The surface we are looking at is a patch of strands and loops on a DUF4232 domain-containing protein from Streptomyces, where aromatic side chains and a proline lie among polar and charged neighbours. A 94-residue minibinder covers it, mainly with its third and fourth strands.

Here is the target: MRIATRFASRTAASSMVVAAALALVGFQAAGQTASAATTKASSVVTCTTANTKLTVTEVSRPINHLLLKATNTGSKPCYAYIAPFLRAGADAQAPLSWAEETTPQAVVTLKPGQSAYAGITTYSPDGEGGAKEKTLGVFFTDRKGSATAKEKTLKLPNGGVFFNSAATVTYWQDNAADALSW

And here is the starting binder: MKVEINFKARNLKSGQEITVTILFKARPGKEQKVALGAKIKDENGEDAMLMFFLPVYIESEEKFDESAKDVEEDLKEVLKKEGYELLEFDAKLK

In silico complex, binder last:
């Protein structure tokens, strides 16, 4: 039950309490003025494979790294939540692990034409096994970290890239340097 | 230690069942996240992937059965978030 307690604590700790306090102040000030339910959902959408262009490139430094770049091709700003789910190879049964140490200070938001970056470590010496893979499957997440519906399959450079069990991907970053510093 | 988890789950909307086997290295006394994927069918009957991370804590080999009950409860919670009900669960040392 320890891990379940942690999840419940995280969910309860968040923004709800602060929002409630602010609402109470506004509610008392002028009676029921236009207690306008903001009917507006945010005009910022979720970044997905449908509203972005994805590219994956080899980088020379650091070695054993790839750079994943997502560019908002839609007309609205989008949130690049958390980290991408990545499948190395068409037969991958599980995604790469996320490097949670790379959590950005704020959700990366892409205006139309802006880009987010994720750094991929493809292997390390303390990893096990591995194979050269020809494709990279990419999913975005929603705000809660669940995979969005549609995978985008990218060709990996050089006819394939070696991955082992130590492979990881960063959270989305707003610049390539931060994505590759991991 | 190597741990094998087998589970069956049902999609709460479609009633579709999945069966998943996970084999991973557990480090006693250390919290871990195990990456999971399963092939599923979406609302339109097209191929899709269910993907999530399962938090795992195995206290020790001696307390494996107790720790496995906690893992089962955490799996139920993560599956519920994804719209699935856990039907069967088995965990064993390899």
């Amino acid at each position: 039950m320890r891990i379940a307690t942690r999840f419940a604590s995280r969910t309860a700790a968040s923004s709800m309490v602060v929002a409630a306090a602010l609402a109470l102040v506004g509610f008392q000030a002028a009676g029921q003025t236009a207690s306008a339910a903001t009917t507006k959902a945010s005009s910022v959408v979720t970044c997905t494979t449908a509203n972005t262009k994805l590219t994956v490139t080899e980088v020379s430094r650091p070695i054993n790294h790839l750079l994943l770049k997502a560019t908002n091709t839609g007309s609205k700003p989008c949130y690049a939540y958390i980290a991408p789910f990545l499948r190395a190879g068409a037969d991958a049964q599980a995604p790469l692990s996320w490097a949670e140490e790379t959590t950005p200070q704020a959700v990366v938001t892409l205006k139309p034409g802006q880009s987010a970056y994720a750094g991929i470590t493809t292997y390390s010496p303390d990893g096990e096994g591995g194979a050269k893979e020809k494709t990279l499957g990419v999913f975005f997440t929603d705000r809660k970290g669940s995979a969005t519906a549609k995978e985008k399959t990218l060709k990996l450079p050089n006819g394939g890239v070696f991955f082992n069990s130590a492979a990881t991907v960063t959270y989305w970053q707003d610049n390539a340097a931060d994505a590759l510093s991991w | 230690m190597k741990v094998e988890i087998n589970f069956k789950a049902r999609n709460l909307k479609s009633g579709q069942e999945i069966t998943v086997t996970i084999l991973f290295k557990a480090r006693p006394g250390k919290e871990q996240k195990v990456a999971l994927g399963a092939k599923i069918k979406d609302e339109n009957g097209e191929d899709a992937m269910l993907m999530f991370f399962l938090p795992v804590y195995i206290e020790s080999e001696e307390k494996f059965d107790e720790s496995a009950k906690d893992v089962e409860e955490d799996l139920k919670e993560v599956l519920k978030k994804e719209g699935y009900e856990l039907l069967e669960f088995d965990a064993k040392l390899k």

Every structure and outcome here is predicted, not measured. Each step is compared with the parent, our best design so far.

## Step 1: A35F

We begin with A35F, which is predicted to be strongly deleterious. The binder's A35, on strand 3, rests against target P95, and with phenylalanine the binder cannot be placed reliably. The ring is probably too large for that space.

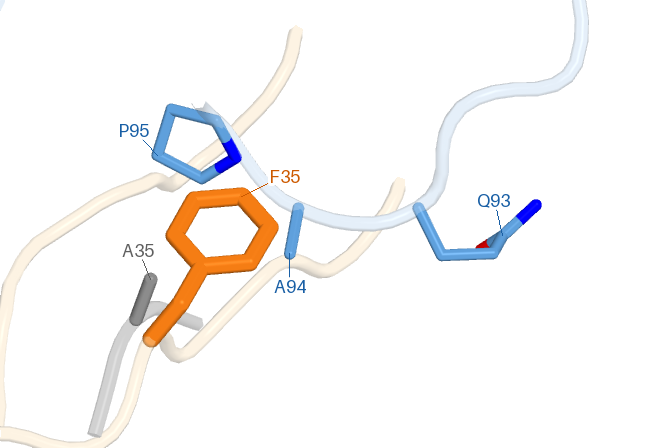
A35F is overlaid on the parent's pose near target Q93, A94 and P95, with the old side chain gray, the new orange and the target's residues blue. In every panel, a dashed line is a polar contact in that particular model; the text follows the consensus of the predictions, so the two can differ.

## Step 2: F52R

On strand 4, F52R is predicted to be beneficial. Phenylalanine only grazes target F85, whereas arginine hydrogen-bonds to target S146, and the binder adopts a different pose. A polar side chain may suit that loop better. This becomes the parent.

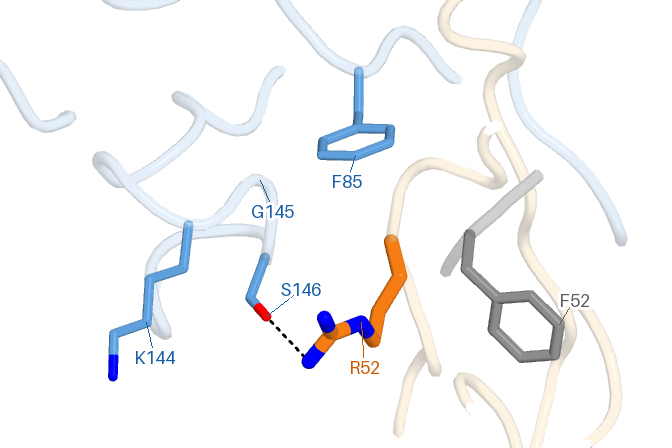
F52R is shown with target F85, K144, G145 and S146.

## Step 3: G37H

The prediction for G37H is strongly deleterious. This strand 3 glycine lightly touches target Q93, A94 and P95, while the histidine variant finds no dependable pose. Presumably the chains pass too close to admit a ring.

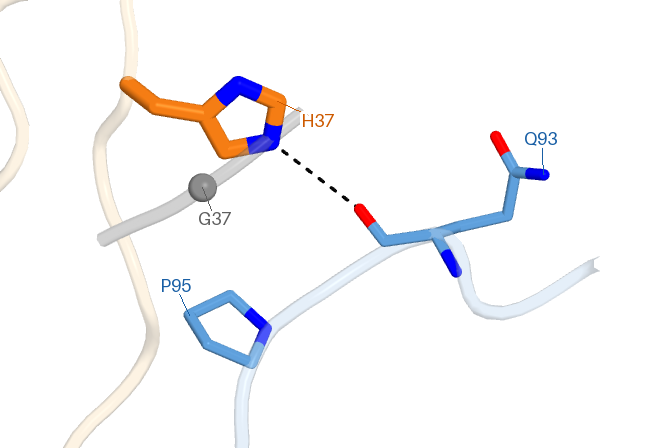
G37H appears beside target Q93 and P95.

## Step 4: A35P

Next comes A35P, predicted to be strongly beneficial. In the current pose, alanine contacts target F85 and W98; proline keeps both and adds P95 and S97. Binder T19 and K39 also gain backbone hydrogen bonds to target Q93, and K39 bonds to the backbone of target D91. The compact ring seems to fill the nonpolar patch and settle its surroundings. We carry it forward.

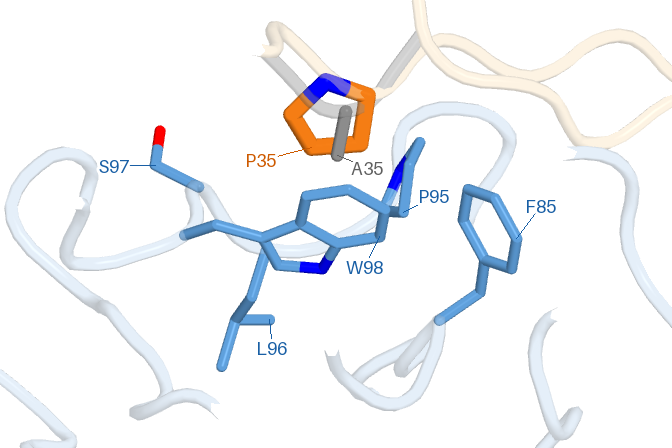
A35P sits among target F85, P95, L96, S97 and W98.

## Step 5: K2Y and Q32T

Together, K2Y and Q32T are predicted to be strongly deleterious. In the parent, K2 on strand 1 brushes target D126, and Q32 on strand 3 lies against target E100. The variant has no reliable placement, and we cannot tell which mutation is responsible.

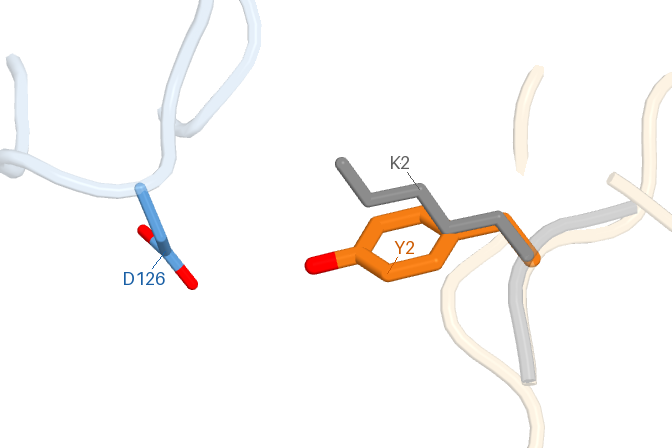
K2Y is overlaid on the parent's pose near target D126.

## Step 6: F53A and K81E

Pairing F53A with K81E is predicted to be beneficial. On strand 4, alanine gives up target I82 but keeps contact with target W98 and G145, including the backbone hydrogen bond to G145. On the binder's helix, K81 has no steady partner, and E81 just reaches target K144. Less bulk or a complementary charge could help; both mutations enter the parent without separate credit.

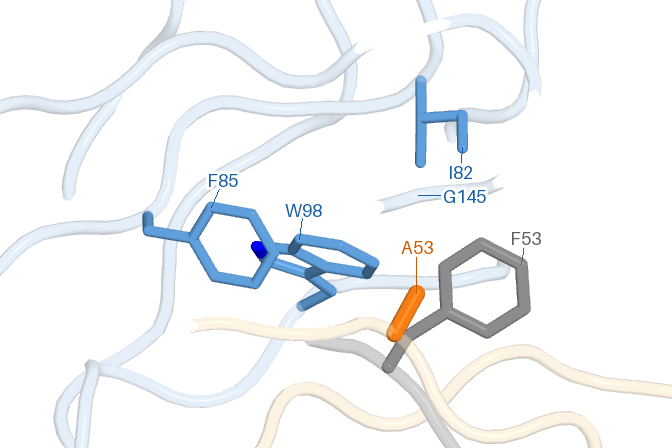
F53A is shown with target I82, F85, W98 and G145.

## Step 7: R27N and E31S

Two loop mutations, R27N and E31S, are predicted to be neutral together. Binder position 27 loses its packing against target E101, and both new residues merely skim target E100. That packing appears dispensable, and the parent stays.

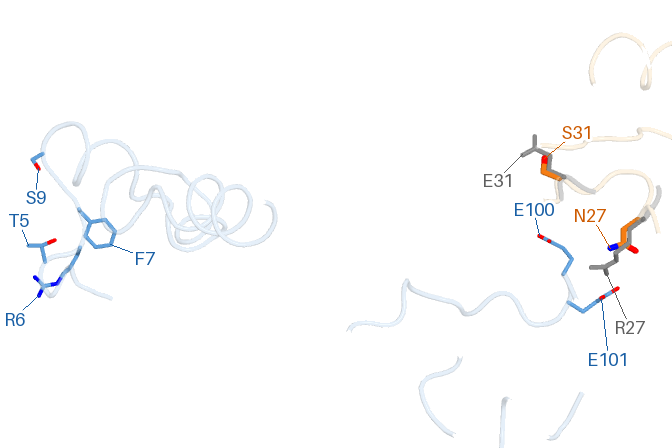
R27N and E31S appear with target residues including R6, E100 and E101.

## Step 8: E77I

E77I also comes out neutral in the prediction. The helix glutamate has no consistent contact, and isoleucine scarcely reaches target I3, probably burying too little surface to matter.

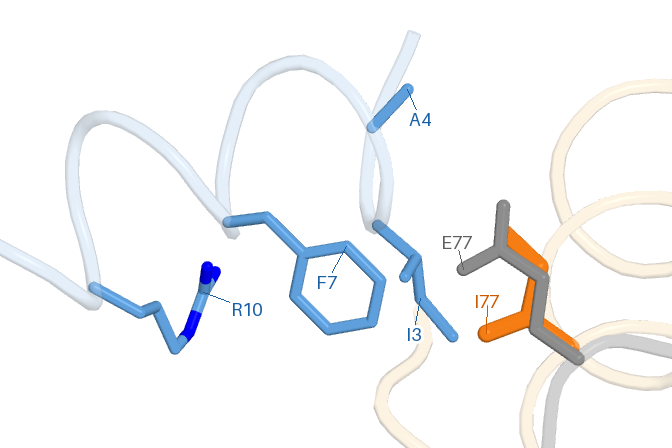
E77I is shown near target I3, A4, F7 and R10.

## Step 9: T19Q

For T19Q, on strand 2, the predicted effect is neutral. Both residues bond to target Q93 through their backbone, which plausibly makes the side chain unimportant.

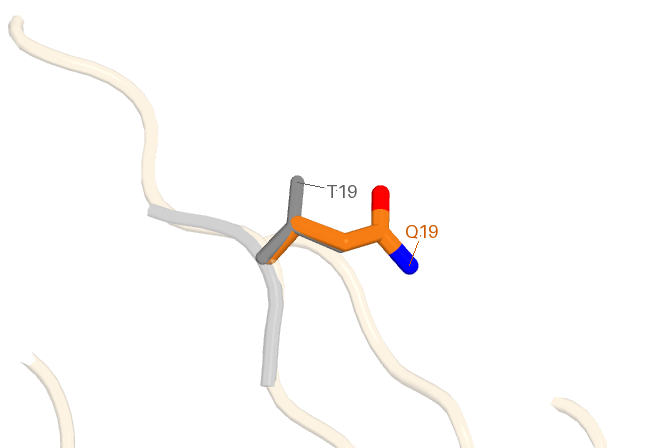
T19Q is shown with no target residue close enough to draw.

## Step 10: A53M and E73W

Combining A53M with E73W is predicted to be deleterious. Methionine reaches target F85 and keeps W98, but loses the backbone bond to target G145. The pose shifts, and binder T19 loses its bond to target Q93. A new salt bridge from binder K2 to target E128 apparently cannot compensate. Helix position 73 makes no steady contact before or after.

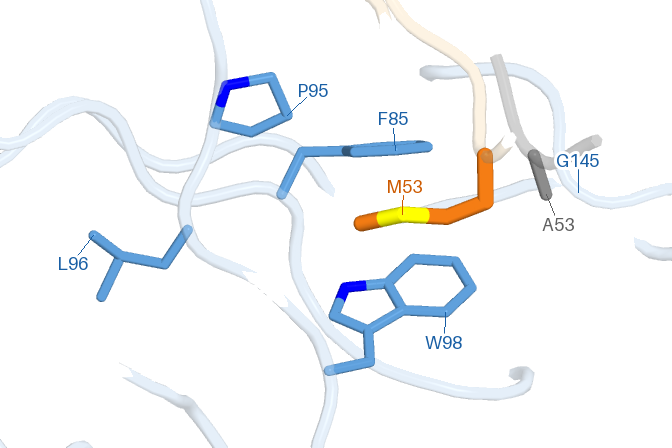
A53M appears with target F85, P95, L96, W98 and G145.

## Step 11: L36F

Back on strand 3, L36F is predicted to be neutral. Either side chain only grazes target F85 and P95, so the larger ring adds no evident packing.

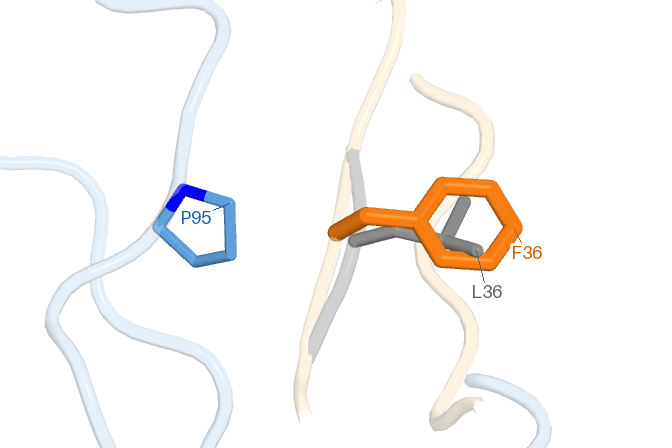
L36F is shown beside target P95.

## Step 12: D74E

With D74E, the prediction is again neutral. The helix aspartate has a marginal contact with target R6, and glutamate has no lasting one. There seems little to lose here.

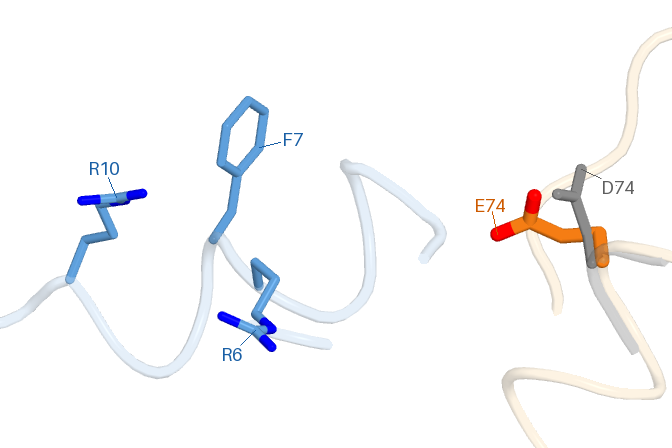
D74E lies near target R6, F7 and R10.

## Step 13: M49H

M49H, on strand 4, is predicted to be neutral. Methionine lies against target R87, Q93 and F139. Histidine drops Q93, keeps the other two and hydrogen-bonds to R87, perhaps an even trade. The parent keeps methionine.

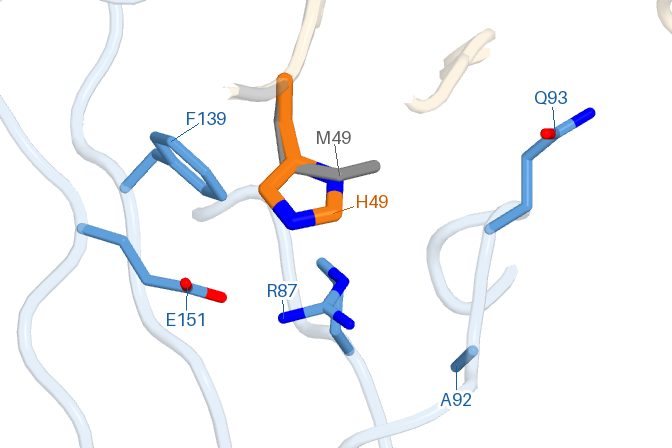
M49H is shown among target R87, A92, Q93, F139 and E151.

## Step 14: A53M

Now take A53M alone, which is predicted to be deleterious. As in step 10, the pose shifts, the backbone bonds from binder 53 to target G145 and from binder T19 to target Q93 disappear, and binder R27 and Q32 lose their packing against target E101 and E100. Methionine therefore does this without E73W. Size alone is an unlikely explanation, since phenylalanine keeps the G145 bond; shape may matter too.

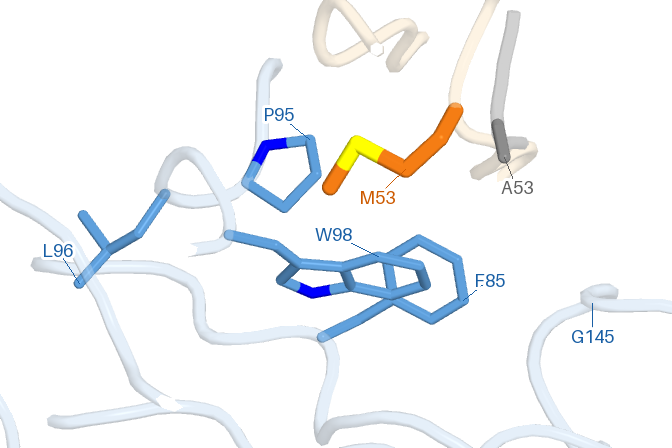
The single mutation A53M appears with target F85, P95, L96, W98 and G145.

## Step 15: P35D

P35D is predicted to be strongly deleterious. Aspartate still contacts target F85, P95 and W98, adds S97 and even bonds to the W98 backbone. Yet the pose shifts, breaking hydrogen bonds from binder T19, K33 and K39 to target Q93, E100 and D91, respectively. Burying a charge against nonpolar rings probably costs more than one bond repays.

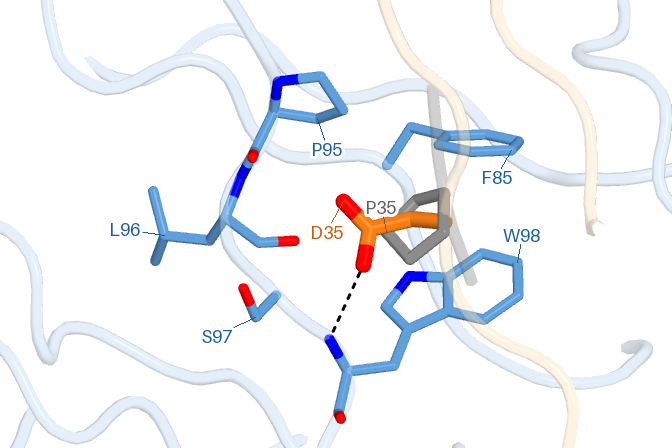
P35D sits among target F85, P95, L96, S97 and W98.

## What this target wants

The best design is the parent from step 6, carrying A35P, F52R, F53A and K81E. It ranks far above the start, with a confidently predicted interface.

Here is its sequence: MKVEINFKARNLKSGQEITVTILFKARPGKEQKVPLGAKIKDENGEDAMLMRALPVYIESEEKFDESAKDVEEDLKEVLKEEGYELLEFDAKLK

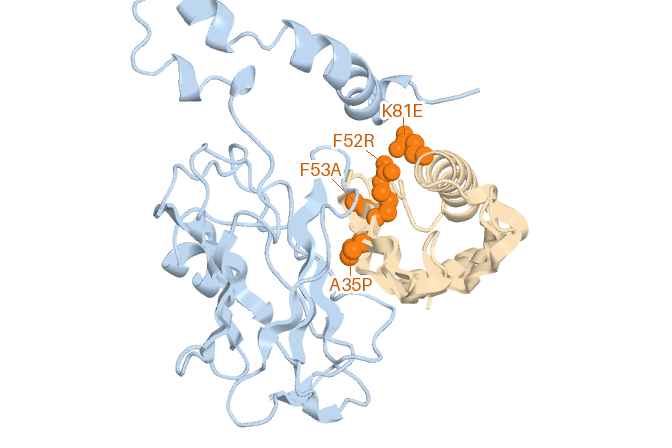
The whole complex shows the target in pale blue, the binder in pale orange and the side chains of A35P, F52R, F53A and K81E as orange spheres.

The predictions favor a compact, nonpolar residue at binder position 35, with proline the best of those tried against target F85, P95 and W98. They prefer arginine to phenylalanine at 52, beside target S146, and alanine to methionine at 53, beside target W98 and G145. Binder M51, never varied, covers target F85, R87, P95 and F139, while binder position 49 accepts methionine or histidine.

Around this core, the favored pose keeps backbone hydrogen bonds from binder T19 and K39 to target Q93, K33 to target E100, M51 to target A147 and A53 to target G145. The binder's helix adds polar links, D70 to target R6 and E82 to target S146.

Finally, the predictions argue against a bulky ring or a negative charge at binder 35, histidine in place of G37, and the K2Y and Q32T pair. An added contact seems worthwhile only when the surrounding hydrogen bonds survive.